The target was the SRCR domain-containing protein of Holothuria leucospilota.

Target sequence: MSHVLTLSIISVISVDSGSVIQDVRLVNGTSQSSGRIEVLHKGEWGTVCEDGWNLTDSNVVCRQLGYPTALETYRHAFFGEGSGFIWSNELQCIGNESFLSECKQDESRDPVCNHQQDVGVRCGSKRINVC

Starting minibinder sequence: MEKLSNEEVADLFDIVQYKVIEKLYKKKEKNAKEKAKKIRIEFLKTFVKLYNSGELKGLVDKEIVLKMLEFAKNRPSLKEYKDIIESMIKEVSQ

Here is the predicted structure of the unmutated complex.
């Protein structure tokens, strides 16, 4: 019991010191390759604000999830309003990153967002290749 | 006509709805938010009607129709339409 608690504390501390965005997921999509973008930060899942978010950022999300690219960025909480924190720091993804955590951040901006601005995505995969 | 996969149907449904809704916001339509809600509900009603009439037989499975309805039921912004959506779920489930 105590060893499990100790390992859990060390893991949380290490994650907090080494990463701003720890993971990404798609929620509430009608397909596995689409949905509301949620990011893991400090052990908690939150949403991403549409202000400052573009298709290039969505490409990185899709690549991190194992898809080749993003086909569409969905605004206006198209896939539903989430809850919790809203990631509003502007990402400056170049588009070739493998993880969102590799994108530069502009922490000097703090746009006011609400969950009606939660971003979604549809990722692409090869579906037409029937040979 | 070849049957679309459930994922292809879901994608087409989302694409069409989003293109219409995005135009409302780009034109800065008055009441774009309320119009978008009505558009989503009318798309669902029409889709269920076509499914129940058999006009989508062989193109669309019950599973994807119910999945689309369940996602709509759980949207907070559509809470005022919850009873209508649940009624459509019952109709499709029979």
């Amino acid at each position: 019991m105590s060893h499990v608690l100790t390992l859990s504390i060390i893991s949380v501390i290490s994650v907090d010191s080494g990463s701003v965005i720890q993971d990404v997921r798609l929620v509430n999509g009608t397909s596995q390759s689409s949905g509301r973008i949620e990011v893991l930060h400090k052990g908690e899942w939150g949403t991403v604000c549409e202000d400052g978010w573009n298709l290039t950022d969505s490409n990185v999300v899709c690549r991190q999830l194992g898809y080749p690219t993003a086909l569409e960025t969905y605004r206006h909480a198209f896939f539903g309003e989430g809850s919790g924190f809203i990631w509003s720091n502007e990402l400056q993804c170049i588009g070739n990153e493998s993880f969102l955590s590799e994108c530069k951040q502009d922490e000097s901006r703090d746009p006011v967002c609400n969950h009606q601005q939660d971003v979604g995505v549809r990722c692409g995969s090869k579906r037409i290749n029937v040979c | 006509m070849e049957k679309l996969s459930n994922e292809e149907v879901a994608d087409l449904f989302d694409i069409v709805q989003y293109k219409v809704i995005e135009k409302l916001y780009k034109k800065k339509e008055k009441n774009a938010k309320e119009k978008a809600k009505k558009i989503r509900i009318e798309f669902l009603k029409t889709f269920v009607k076509l499914y129940n009439s058999g006009e989508l037989k062989g193109l669309v499975d019950k599973e994807i129709v119910l999945k689309m309805l369940e996602f709509a039921k759980n949207r907070p912004s559509l809470k005022e339409y919850k009873d209508i959506i649940e009624s459509m779920i019952k109709e499709v489930s029979q």

All structures, and every judgment of whether binding rose, fell or held, were computed rather than measured.

## Step 1: E7Y and K33T

Binder E7, on helix 1, rested against target S31, while K33, on helix 2, hydrogen-bonded to target Q116. With E7Y and K33T, computed binding went down sharply. No reliable pose emerged, so neither the bulky tyrosine nor the shorter threonine could be singled out. The starting design remained the parent, the best design so far and the basis for the next step.

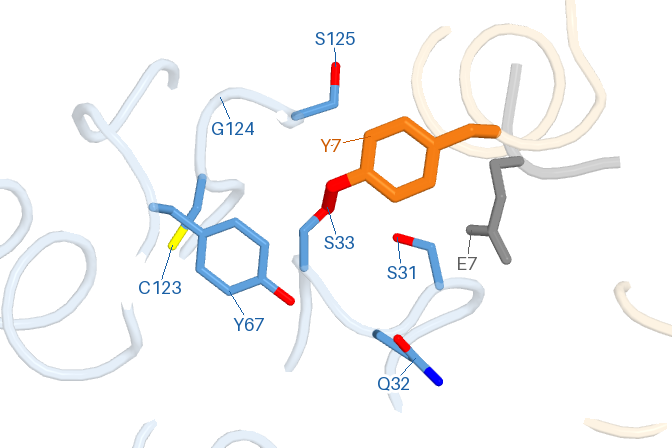
E7Y near target S31, Q32 and S33, with the old side chain gray, the new one orange and target residues blue. Here and below, any dashes link polar atoms that lie close in one sampled model; the discussion ignores those that don't recur across predictions.

## Step 2: E7M and Q17K

E7M replaced the glutamate beside target S31, and Q17K replaced a helix 1 glutamine lying against target F78. Computed binding fell far below the parent's, and the binder could not be placed with confidence. Both mutations made helix 1 more positive, which may have suited a surface bearing target R122 poorly. Neither was kept.

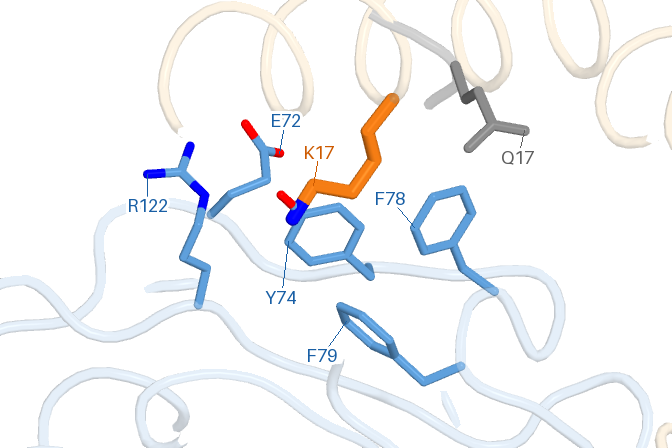
Q17K, laid onto the parent's pose, near target Y74, F78 and F79.

## Step 3: A10V and D14P

On helix 1, A10 touched target T30, and D14 hydrogen-bonded to T30 while contacting target F78 and F79. A10V with D14P sent computed binding steeply down and was discarded. There was no dependable pose to inspect, but proline lacks the backbone hydrogen that a helix relies on and may have distorted this one.

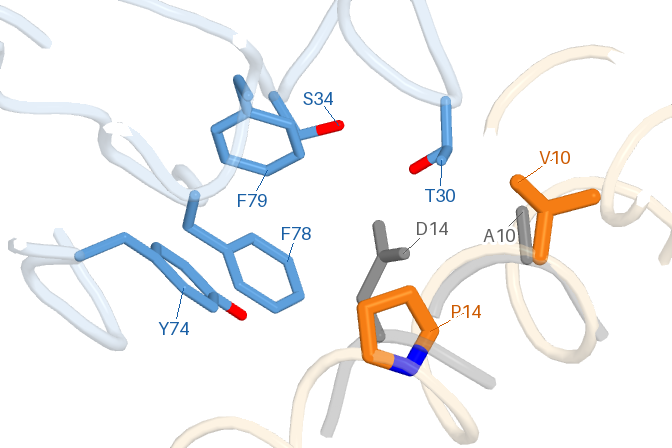
D14P and A10V with target T30, F78 and F79.

## Step 4: K19Q and K33T

K19Q changed a helix 1 lysine with no stable target contact, and K33T again replaced the lysine bonded to target Q116. Computed binding went up, and the variant became the parent. Neither new residue held a steady contact, so the contacts did not explain the gain. The Q116 bond was apparently dispensable, making E7Y the likelier problem in step 1.

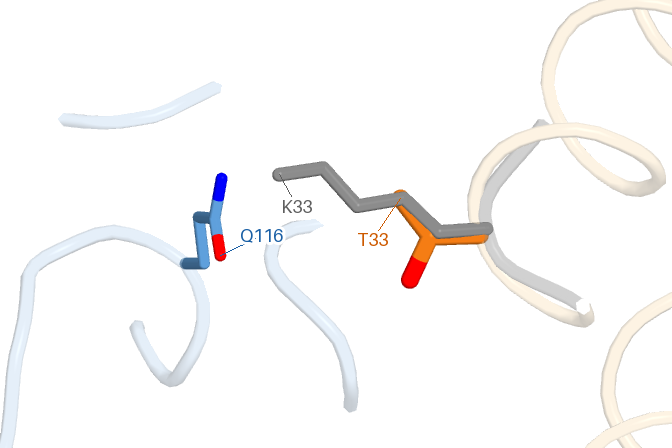
K33T beside target Q116.

## Step 5: Y25W and R40V

Y25, on helix 1, leaned on target H76. R40, on helix 2, lay against target F78 and hydrogen-bonded to its backbone. Y25W and R40V brought a large drop in computed binding, so the parent stayed. The pose was uncertain, but a valine side chain cannot supply arginine's hydrogen bond, and tryptophan may have been too large beside H76.

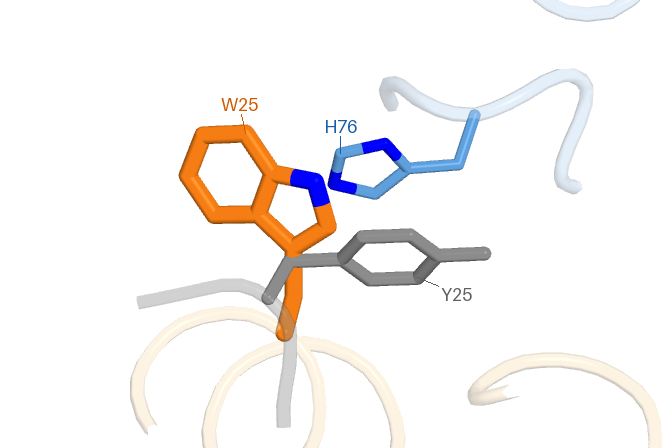
Y25W beside target H76.

## Step 6: Q17E and Y18V

These helix 1 neighbors both touched target F78, and Y18 also met target Y74 and hydrogen-bonded to the backbone of target R75. Computed binding went far down with Q17E and Y18V, which were set aside. No trustworthy pose resulted. Losing tyrosine's ring and hydroxyl, or putting a charge beside a phenylalanine, could each have been costly.

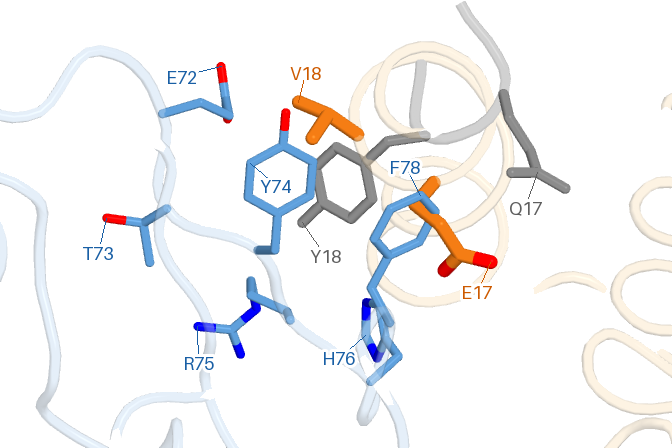
Y18V and Q17E, laid onto the parent's pose, near target Y74, R75 and F78.

## Step 7: A10E and D11E

On helix 1, A10 sat against target T30, while D11 hydrogen-bonded to target S31 and touched target R122. When both became glutamate, computed binding dropped heavily, and the parent was retained. The complex could not be modelled confidently. Longer acidic side chains may have crowded a patch where short ones fitted.

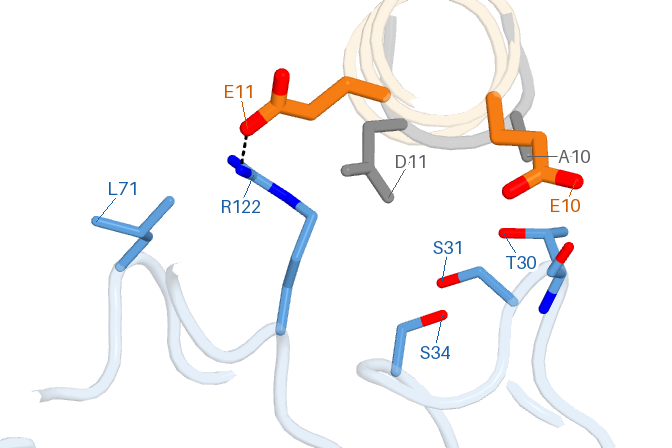
D11E and A10E with target T30, S31 and R122.

## Step 8: D14K and I64S

D14K reversed a charge next to target F78 and F79, and I64S shortened a helix 3 residue that only grazed target T30. Computed binding went down by a wide margin, and both were rejected. Without a credible pose the cause was unclear, though D14's closer involvement with the target made the long lysine the stronger suspect.

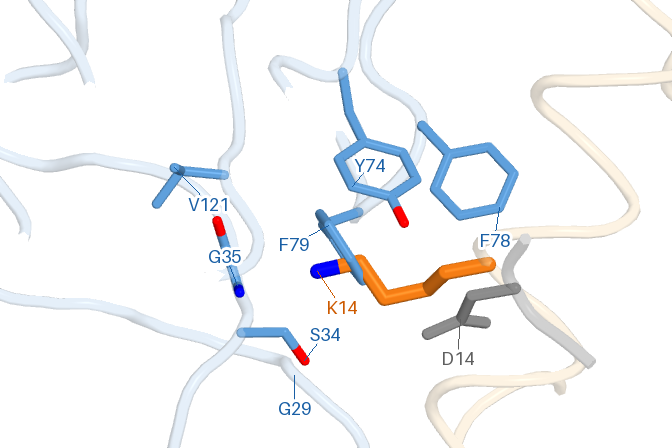
D14K, laid onto the parent's pose, near target Y74, F78 and F79.

## Step 9: K28G and R75H

Both mutations lay in binder loops. K28 had no lasting target contact, whereas binder R75 hydrogen-bonded to the backbone of target A77 and F78. Computed binding rose, and the pair was carried forward.

H75 bonded to the backbone of target F78 and G80 and nestled against G80, while binder Y18 gained contact with target R75. The compact histidine ring may have matched this target loop better, although G28, still without a steady contact, could have helped indirectly.

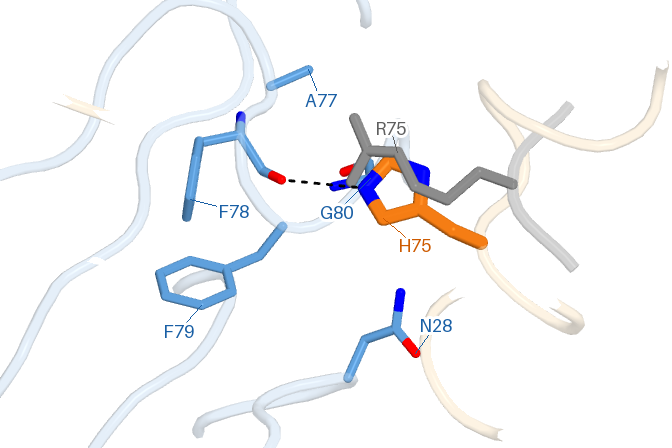
Binder R75H with target A77, F78, F79 and G80.

## Step 10: I21V and F71V

I21, on helix 1, touched target F78, and F71, on helix 3, spread across target N28, G29, T30 and F79. With valine at both positions, computed binding went up, giving a new parent.

V21 made no steady contact, and V71 kept only target N28 and T30. Binder K67 settled against T30, while D14 lost its hydrogen bond there. Smaller side chains may have let the helices seat more comfortably, but neither mutation was tested alone.

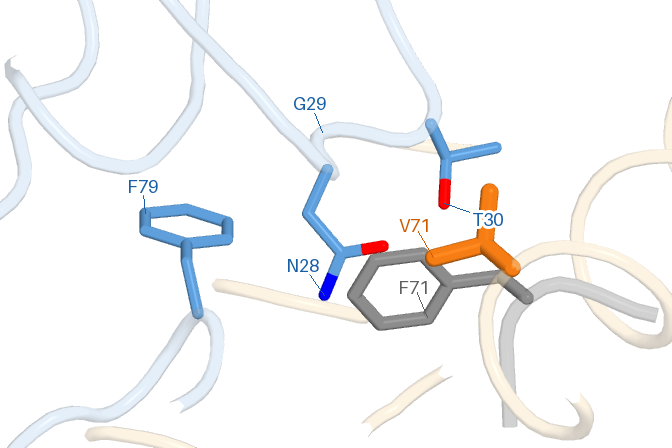
F71V with target N28, G29, T30 and F79.

## Step 11: I15T and R40Q

I15T replaced a helix 1 isoleucine resting on target R122, and R40Q replaced the arginine bonded to target F78's backbone. Computed binding fell sharply, leaving the parent in place. T15 formed a hydrogen bond to R122, but Q40 scarcely reached F78. The new bond probably could not make up for the lost nonpolar contact and arginine's reach.

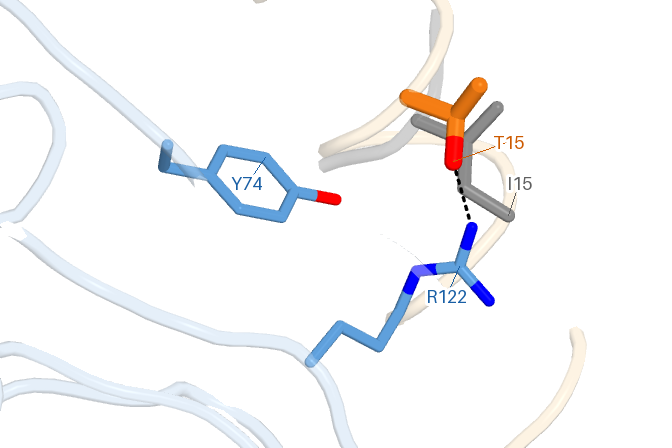
I15T with target Y74 and R122.

## Step 12: Y18H and R40I

In the parent, Y18 contacted target E72, Y74 and F78 and bonded to target R75's backbone, while R40 held F78. Y18H with R40I drove computed binding far down and was not kept.

H18 preserved the backbone bond but lost target E72, and I40 had no stable contact. The binder shifted, breaking the bond from D11 to target S31 and restoring that from D14 to target T30. Both shorter side chains may have loosened the hold around F78.

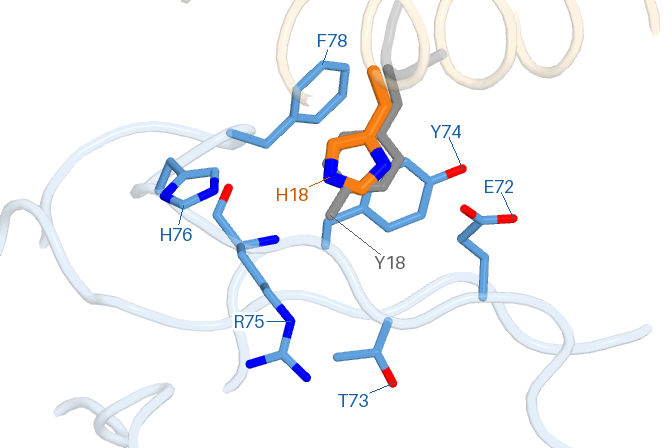
Y18H with target E72, Y74, R75 and F78.

## Step 13: Y25V and R40V

Valine replaced both Y25, beside target H76, and R40, the partner of target F78. Computed binding went down, so the parent stood. V25 still touched H76, but V40 lost F78, and the shifted pose traded several contacts around target T30. Arginine's absence again seemed a likely cost. The drop was milder than in step 5, hinting that tryptophan had added harm there, though the parents differed.

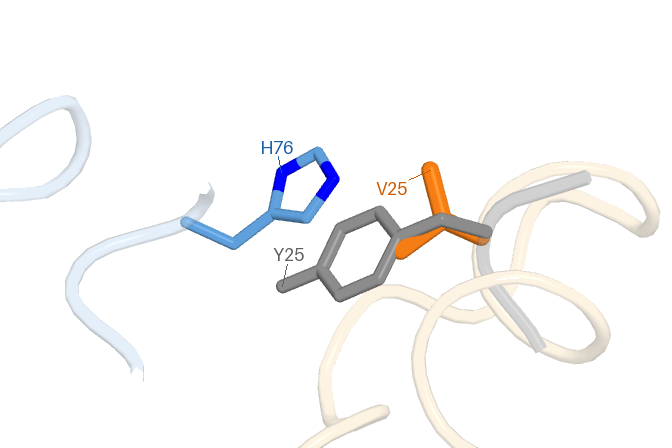
Y25V beside target H76.

## Step 14: D14L and Q17F

D14 and Q17 both bordered target F78, and D14L and Q17F made them hydrophobic. The result was a steep fall in computed binding, and neither was retained.

L14 touched target Y74, F78, F79 and R122, and F17 stayed on F78. The binder moved, with D11 exchanging its bond to target S31 for a salt bridge to R122. The added bulk may have forced a less favorable seating despite the new contacts.

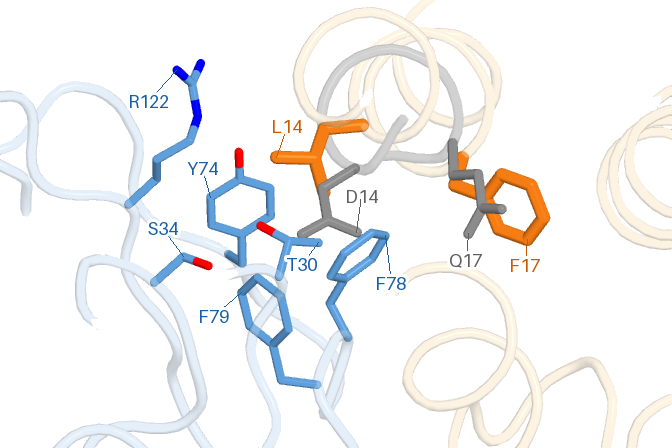
D14L and Q17F with target Y74, F78, F79 and R122.

## Step 15: K26E and F43M

Neither K26, on helix 1, nor F43, on helix 2, touched the target consistently. With K26E and F43M, computed binding went up, and this variant became the parent. The new residues made no steady contacts either, so any benefit was presumably indirect, perhaps through overall charge or the binder's own packing.

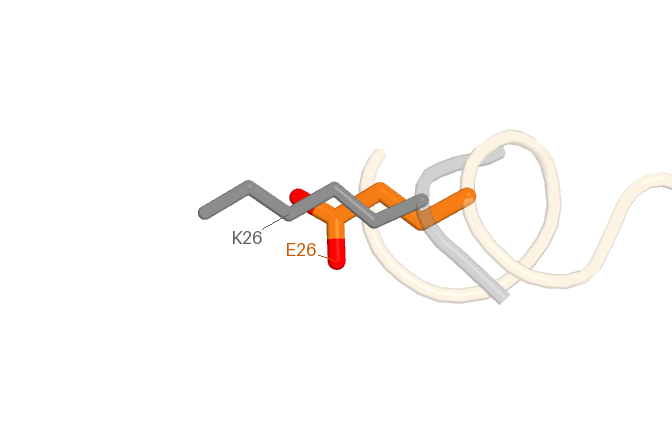
K26E, with no target residue near enough to be drawn.

## Step 16: D11E and P76N

D11E lengthened the aspartate that bonded to target S31 and touched target R122, and P76N replaced a loop proline resting on target G80. Computed binding declined, and the parent was kept.

E11 retained R122 but lost the S31 bond, N76 merely brushed target E81, and binder M68 lost contact with target T30. Aspartate's shorter reach and proline's rigidity may both have mattered.

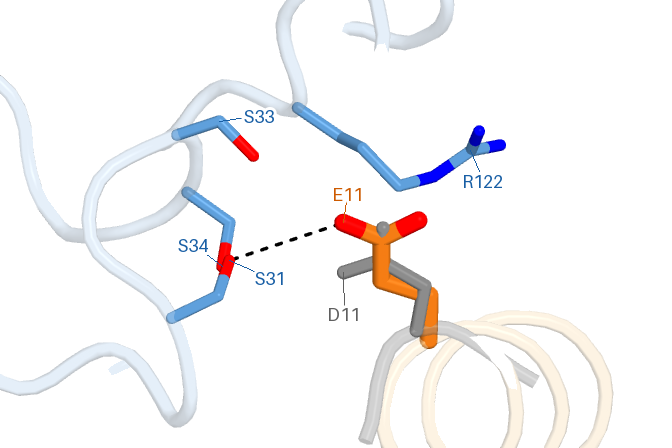
D11E with target S31, S33, S34 and R122.

## What the predictions favored

The best design came from step 15 and carried K19Q, I21V, K26E, K28G, K33T, F43M, F71V and R75H. Its computed binding was far above the starting design's, and its interface was predicted with confidence.

Final sequence: MEKLSNEEVADLFDIVQYQVVEKLYEKGEKNATEKAKKIRIEMLKTFVKLYNSGELKGLVDKEIVLKMLEVAKNHPSLKEYKDIIESMIKEVSQ

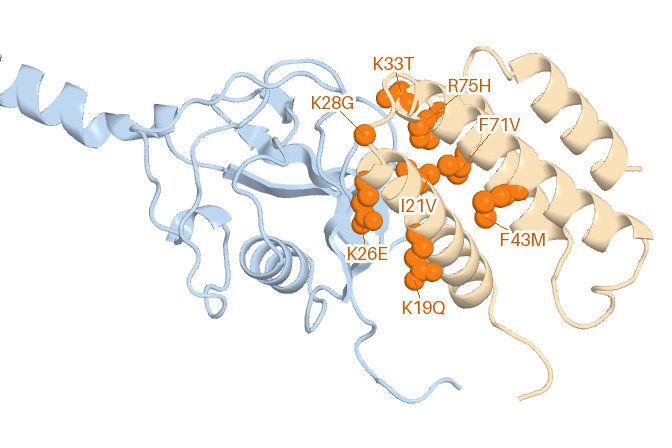
The final complex, with the target pale blue, the binder pale orange and side chains that differ from the start as orange spheres.

The predictions favored a binder that surrounded target F78 and hydrogen-bonded to the nearby backbone. On the binder, that meant a long hydrogen-bond donor at R40, a large aromatic with a hydroxyl at Y18 and a compact polar ring at H75, with polar D14 and Q17 alongside.

Along target N28 to S31, the preferred binder residues included small A10, short acidic D11 and modest V71, supported by E7, K67 and M68. Nonpolar I15 met target R122, E22 and Y25 met target H76, and P76 and S77 met target G80 and E81.

Mutations came in pairs, so single-position lessons remained inferences. With that limit, the predictions argued against replacing binder R40, shrinking Y18, lengthening D11, enlarging A10, making E7 hydrophobic, or putting proline or larger side chains at D14.